Minibinder variants against a Gordonia polyketide cyclase

The target was the Gordonia protein annotated as polyketide cyclase / dehydrase and lipid transport.

Target sequence: MLYTIFRYRIRREGNVDTMPEASATVLVRQPLATVWEYCLIPEHVAALTPGVIGVETVTDGPVTVGTVWRGQMKGLGRAVDWTGEFTRVDAHTATEFSSTESPLEFAISATFAEVRRGVELTYRIRNAGVGGAVGKLADALAIRAYQRSLSANAKKLPRLVDEWAATR

Starting binder sequence: GKTLSEWVKAYANAEEEDKEEILEEFIDFVKEVLAKASGKPVDEISTDLVEDFFVRSLQEPNITDEEFYEKAKEFIERRRKEEQ

Structure prediction before any mutation:
Amino acid sequence: MLYTIFRYRIRREGNVDTMPEASATVLVRQPLATVWEYCLIPEHVAALTPGVIGVETVTDGPVTVGTVWRGQMKGLGRAVDWTGEFTRVDAHTATEFSSTESPLEFAISATFAEVRRGVELTYRIRNAGVGGAVGKLADALAIRAYQRSLSANAKKLPRLVDEWAATR
Amino acid sequence: GKTLSEWVKAYANAEEEDKEEILEEFIDFVKEVLAKASGKPVDEISTDLVEDFFVRSLQEPNITDEEFYEKAKEFIERRRKEEQ
Repeated sequence: MLYTIFRYRIRREGNVDTMPEASATVLVRQPLATVWEYCLIPEHVAALTPGVIGVETVTDGPVTVGTVWRGQMKGLGRAVDWTGEFTRVDAHTATEFSSTESPLEFAISATFAEVRRGVELTYRIRNAGVGGAVGKLADALAIRAYQRSLSANAKKLPRLVDEWAATR
Repeated sequence: GKTLSEWVKAYANAEEEDKEEILEEFIDFVKEVLAKASGKPVDEISTDLVEDFFVRSLQEPNITDEEFYEKAKEFIERRRKEEQ
């Protein structure tokens, strides 16, 4: 499935565009290093990201800027392929990942904030909109569905991290 | 009622504070289309179904009203098969 996002532009000094996105913030009651490690495992990212049905590493080794992953997403009753790369990997702080080959361009970021009870993980997913006759209107509806799915997945995340940490 | 292109124009031309209302009205329009495509009463068509339709059907640019209805029928049929 190709995903679309609602794009919302905010103008300020120098006219930096920002895109509305689907996002979720959850509290995970695990050490920061554990949450960081969890979020860099392809299968775990696939489970959190709505519509993605597989993610695999192309670039061997630790995840760094330039690490390439590829995977599939559901689209029109079949899987469609995508490839992307990490554009930011700030240890225990943030990652950014952008598609390099995909039917619909996307970007994903994760931020990690250590708090008293654990880690506040914020996961943001942005997609380029679909053009054409239904374009912006369709994007507005698609982002609602995507946000609903991301929120549902994110609610499960603390338990999944706990279970992973206990059995690894 | 509005055609698909009239909805697109209305949304594009609306002030930001009015876009939510236009979107809700458009959702009602799509519910009628999905009801016709499925043979079900419109009150059985959820907003979630409308939203899902756009996620699954939006890879086709420049769609006409007739093509939109055909996509609605395809979407309904696909969901019926997935429920079996």

All structures and outcomes here were computed by a prediction model rather than measured, and real binding may differ.

The first variant, Tyr11→Leu in helix 1 of the binder, was predicted to be deleterious relative to the starting design, which served as the reference. Tyr11 had rested against target Leu137, whereas the leucine variant could not be placed on the target with confidence. Leucine is also hydrophobic, so the reach or flat face of the ring may have been what mattered.

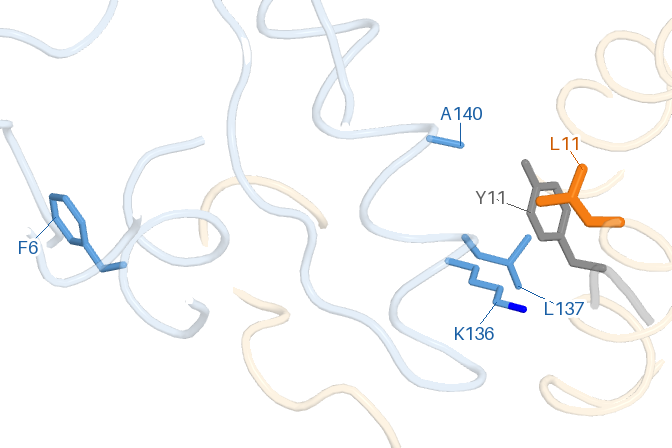
Tyr11→Leu near target Phe6, Lys136, Leu137 and Ala140, with the old side chain gray, the new one orange and target residues blue. These views use one predicted model apiece and draw its polar contacts as dashes; the text follows the consensus of the predictions, so the two can differ.

Phe54→Tyr, in helix 3, was predicted to be neutral and was not kept. Either ring lay against target Ala138 and Leu141, suggesting that the site tolerated a hydroxyl. The binder shifted, bringing its Tyr11 onto target Ala140 and its Val55 onto target Leu141, while its Leu4, Val8 and Asp48 lost their packing with target Val134, Ala133 and Arg148, respectively.

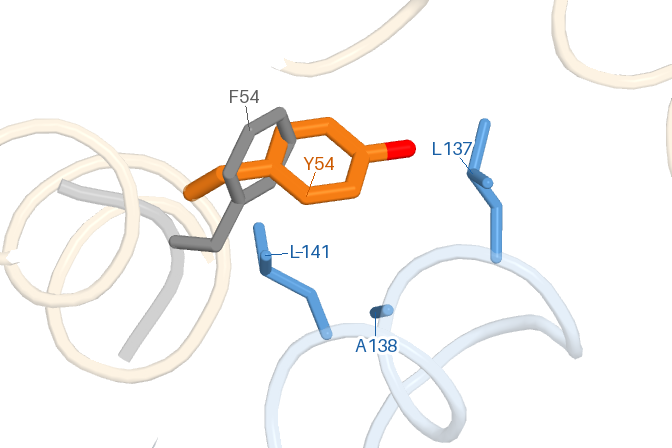
Phe54→Tyr beside target Leu137, Ala138 and Leu141, with the old binder laid onto the new pose.

The prediction for Glu51→Gln, also in helix 3, was deleterious. The glutamate had packed against target Arg144 and Ala145 and formed a salt bridge with target Arg148, and no reliable complex emerged without it. Glutamine has nearly the same size but no charge, which pointed to a need for an acid opposite these arginines.

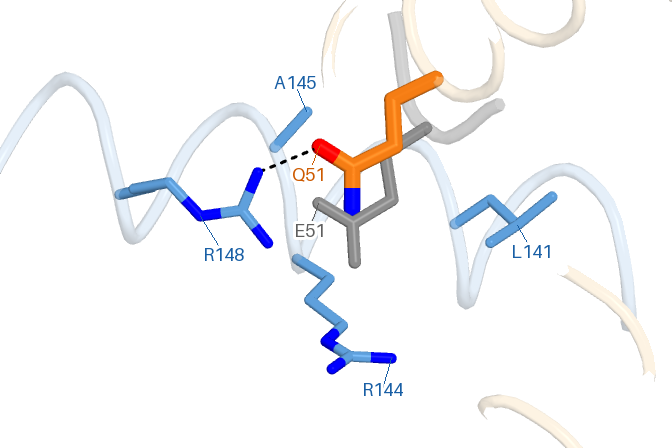
Glu51→Gln with target Leu141, Arg144, Ala145 and Arg148.

In helix 2, Ile27→Phe was predicted to be deleterious. Ile27 had made a hydrophobic contact with target Leu141, and the replacement left the binder's position uncertain. A larger, rigid ring may not have fitted the space that isoleucine filled.

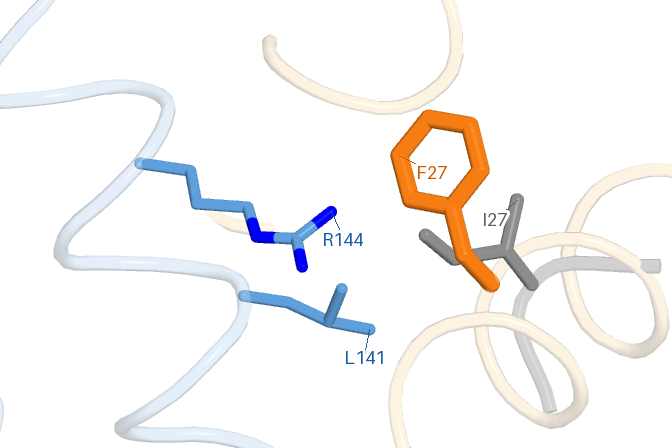
Ile27→Phe near target Leu141 and Arg144, with the variant laid onto the earlier design's pose.

Gln59→Phe, in helix 3, came out neutral in the prediction, leaving the reference unchanged. Glutamine had touched target Leu76, while the ring met target Ala138 in a shifted pose. Target Arg148 lost its packing with binder Asp48 and its salt bridge with binder Asp52, which may have offset any gain from the ring.

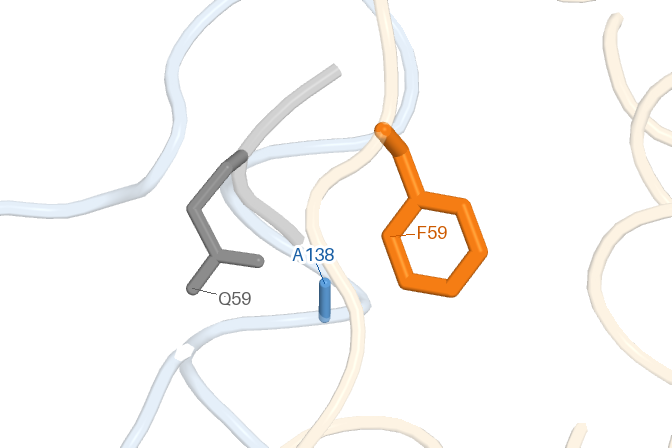
Gln59→Phe and target Ala138, with the old binder laid onto the new pose.

Leu23→Gln, in helix 2, was predicted to be deleterious. Leucine had sat against Ala140, Leu141 and Arg144 on a target helix, and the variant had no dependable binding mode. A polar amide probably suited this largely nonpolar patch poorly, since burying it costs hydrogen bonds to water.

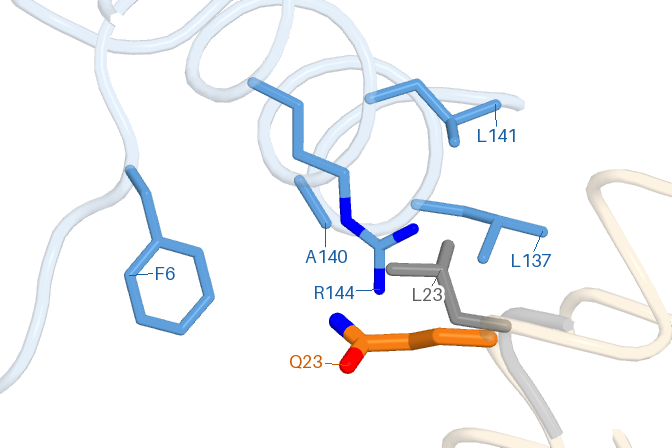
Leu23→Gln near target Ala140, Leu141 and Arg144, with the variant laid onto the earlier design's pose.

One helical turn along, Phe26→Ile was also predicted to be deleterious. The ring had spanned target Leu137 and Leu141, but with isoleucine the model could not settle on a complex. The shorter, branched side chain may have been unable to cover both leucines.

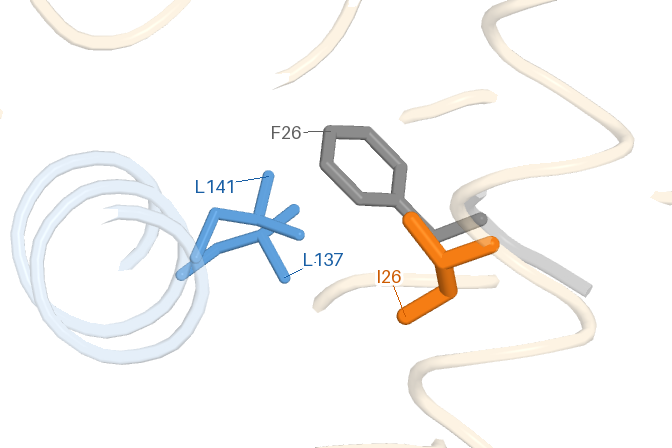
Phe26→Ile with target Leu137 and Leu141.

Gln59→Val was predicted to be neutral and was not carried forward. The pose moved, and in place of glutamine's contact with target Leu76, valine only grazed target Gly131, Gly132 and Ala133. The original contact therefore seemed to contribute little.

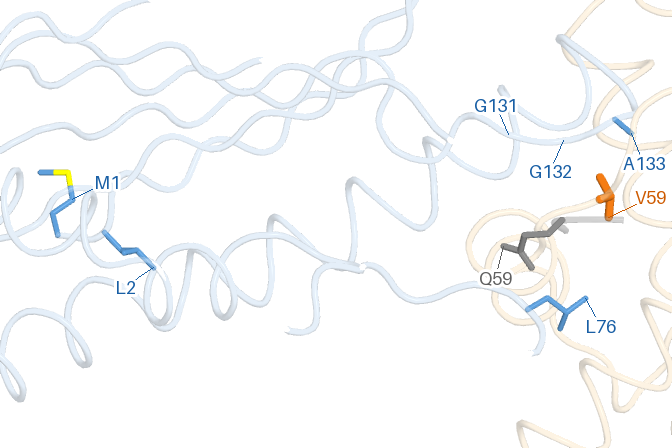
Gln59→Val with target residues including Leu76, Gly131, Gly132 and Ala133.

For Asn62→Leu, in the loop after helix 3, the predicted effect was deleterious. Asparagine had scarcely reached target Ala133, yet the variant could not be docked with confidence. The contacts did not explain this, although asparagine can support loop conformations that leucine adopts less readily.

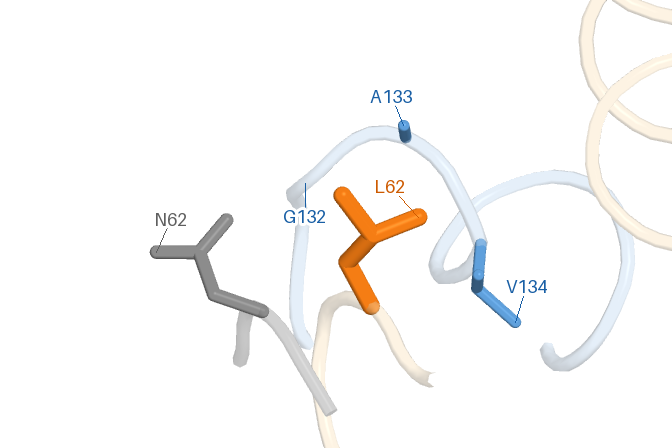
Asn62→Leu near target Gly132, Ala133 and Val134.

Back in helix 1, Tyr11→Gln was predicted to be deleterious. Removing the ring that lay on target Leu137 again left no trustworthy arrangement of the chains. With nonpolar leucine and polar glutamine both falling short, the likeliest requirement was a large aromatic side chain.

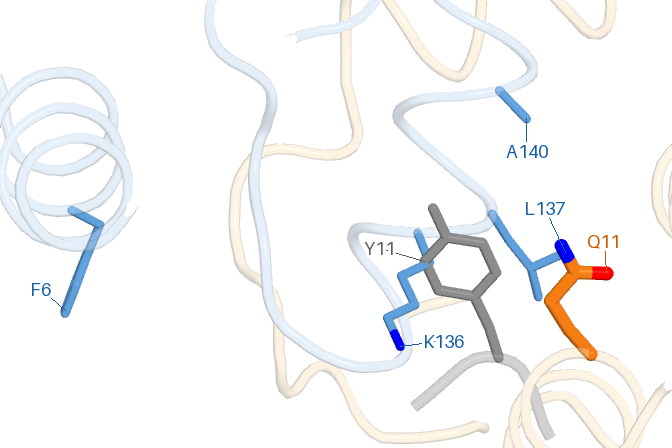
Tyr11→Gln with target Phe6, Lys136, Leu137 and Ala140.

Arg78→His, in the binder's helix 4, was predicted to be strongly beneficial, and this variant became the reference. Arginine had only brushed the target loop at Leu76 and Gly77, whereas histidine packed against Gly77. Elsewhere, binder Glu51 gained contact with target Leu141 and binder Val55 with target Tyr146, although binder Arg56 came close to the like charge of target Lys74. A compact, mostly uncharged ring may have suited this loop better because the target's own Lys74 and Arg78 make the area positive.

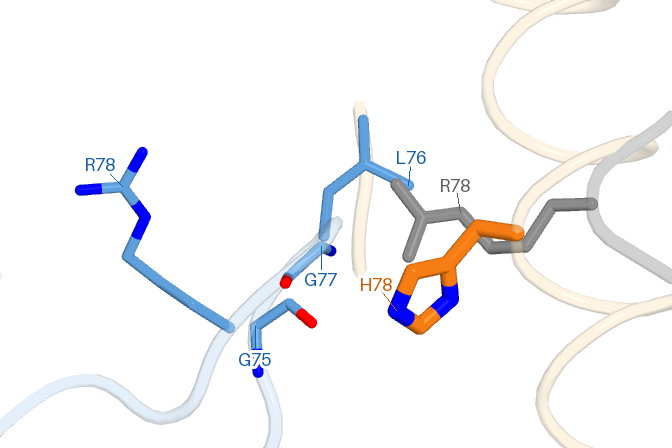
Binder Arg78→His beside target Gly75, Leu76, Gly77 and Arg78.

On that background, Val55→Trp in helix 3 was predicted to be beneficial and was carried into the reference. Valine had contacted target Ala142 and Tyr146, and tryptophan kept these while also reaching target Pro50, Gly51 and Ala145. The pose shifted and binder Leu4 lost contact with target Val134, but the broader surface covered by the indole ring probably outweighed that loss.

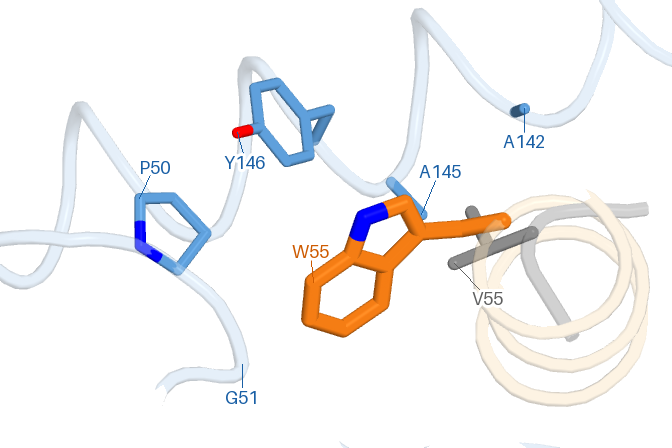
Val55→Trp with target Pro50, Gly51, Ala142, Ala145 and Tyr146.

Gln59→Phe, repeated on the new reference, was again predicted to be neutral and was not kept. Glutamine by then lay against target Met73 and Val80, while phenylalanine met target Val134 and Ala138 as the binder moved. Binder Leu23 also lost its contact with target Arg144. The ring appeared to trade one patch for another without net gain.

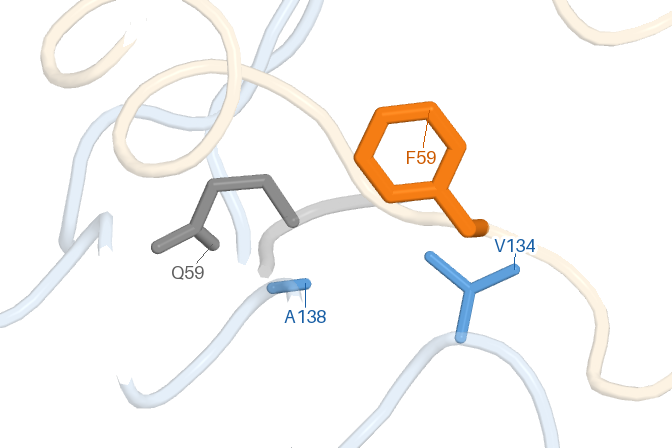
Gln59→Phe near target Val134 and Ala138, with the old binder laid onto the new pose.

The neighbouring replacement, Leu58→Tyr, was predicted to be deleterious. Leucine had packed with target Met19, Leu104 and Ala142. Tyrosine gave up Met19 but added packing and a hydrogen bond with target Asp139, while binder Leu23 lost its contact with target Arg144. These exchanges did not clearly explain the result, though a new hydrogen bond need not repay the cost of taking polar groups out of water.

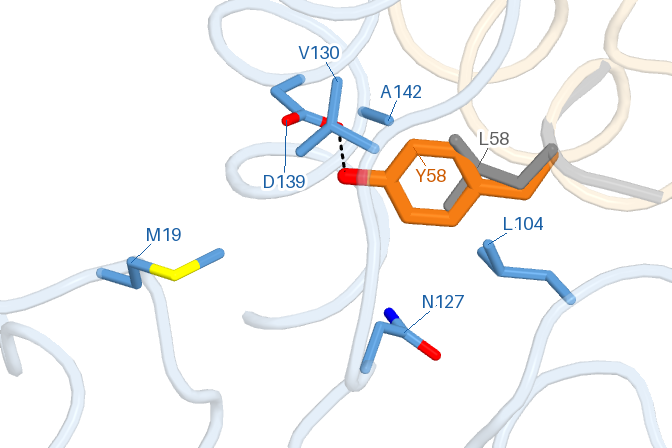
Leu58→Tyr with target residues including Met19, Leu104, Asp139 and Ala142.

At the same position, Leu58→Pro gave a neutral prediction, so the reference stood. Proline had no consistent target contact. In the shifted pose, binder Gln59 gained target Val134 and binder Leu23 lost target Arg144. Leucine's packing thus seemed dispensable, suggesting that tyrosine had suffered from its own bulk or polarity.

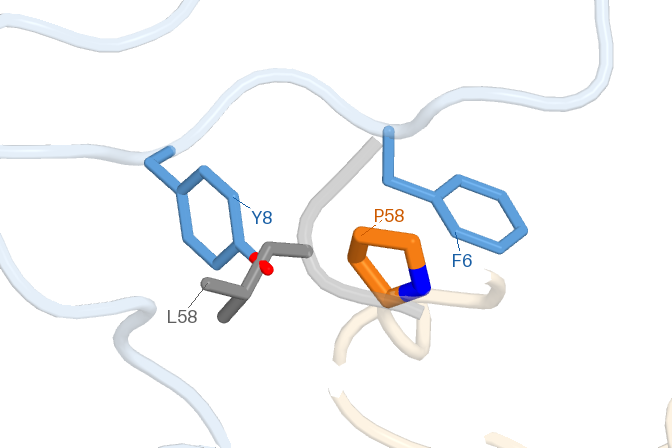
Leu58→Pro near target Phe6 and Tyr8, with the old binder laid onto the new pose.

Phe53→Leu, in helix 3, was predicted to be beneficial and gave the next reference. Phenylalanine had contacted target Leu76, whereas leucine met target Phe6 in an altered pose. Binder Leu4 gained target Thr4 and Ile5, and binder Val30 also reached Phe6. In exchange, binder Leu23 lost target Arg144, and binder Trp55 lost target Pro50 and Ala145. The smaller side chain may have made room for the target's hydrophobic N-terminal helix to settle against the binder.

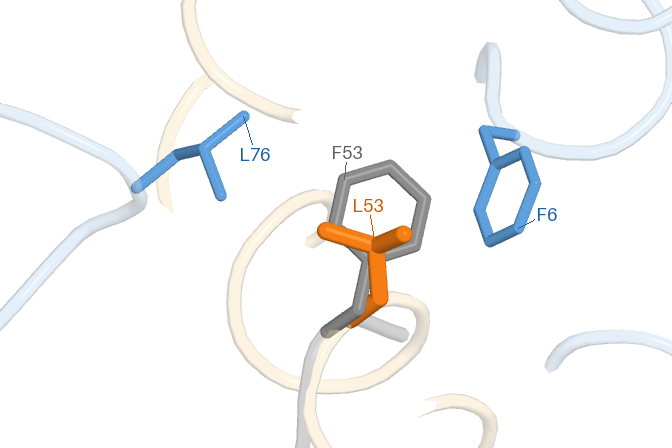
Phe53→Leu with target Phe6 and Leu76.

Ala37→Gly, in helix 2, was predicted to be strongly deleterious. Alanine had made only glancing contact with target Leu2, but the variant yielded no credible complex. So slight a contact did not account for so large an effect, and glycine's flexibility may instead have destabilized the helix.

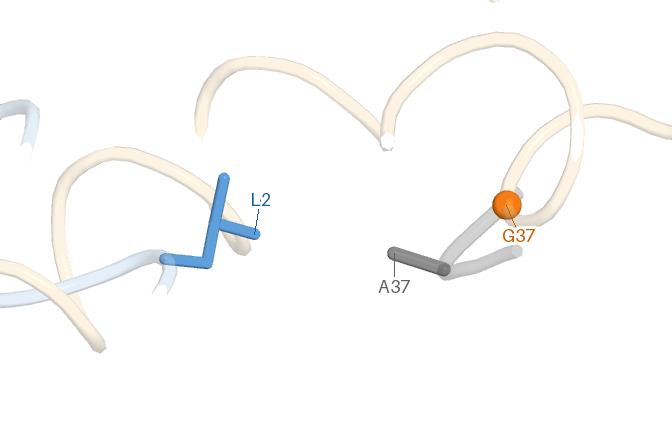
Ala37→Gly near target Leu2, with the variant laid onto the earlier design's pose.

For Phe29→Tyr, in the same helix, the prediction was also strongly deleterious. The ring had just skimmed target Met1 and Ile5, and adding a hydroxyl left the binder's placement unresolved. The target contacts offered little explanation, but a polar group in nonpolar surroundings could have disturbed the binder's own packing.

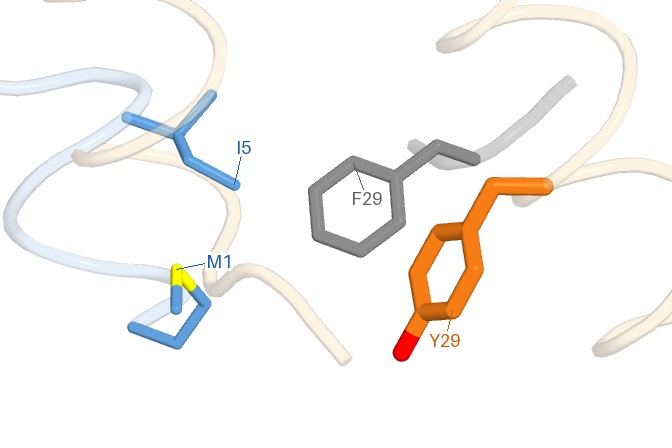
Phe29→Tyr near target Met1 and Ile5, with the variant laid onto the earlier design's pose.

The best design overall carried Phe53→Leu/Val55→Trp/Arg78→His. Together these replacements were predicted to be strongly beneficial relative to the start, and the interface was modelled with confidence.

Final binder sequence: GKTLSEWVKAYANAEEEDKEEILEEFIDFVKEVLAKASGKPVDEISTDLVEDLFWRSLQEPNITDEEFYEKAKEFIEHRRKEEQ

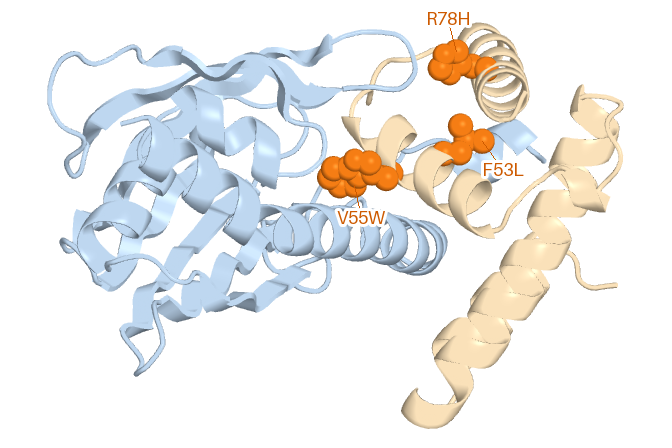
The whole final complex, with the target pale blue, the binder pale orange and the side chains from Phe53→Leu/Val55→Trp/Arg78→His as orange spheres.

Against this target, the predictions favored a well-fitted hydrophobic surface over target Leu137 and Leu141, built from aromatic rings at binder positions 11, 26 and 54 and aliphatic side chains at 23 and 27. Acids bordered that surface, with binder Glu20, Glu24, Asp48, Glu51 and Asp52 pairing with target Arg144 or Arg148, although only Glu51 was tested. The predictions also favored tryptophan at binder position 55 against target Ala142 and Tyr146, leucine at 53 against target Phe6, and histidine over arginine at 78, even though that histidine was not among the final contacts. Position 59 tolerated varied side chains, and 58 accepted leucine or proline. The changes to avoid, by these predictions, were removing the rings at binder positions 11 or 26, neutralizing 51, enlarging 27, adding a polar group at 23, 29 or 58, and placing glycine at 37 or leucine at 62.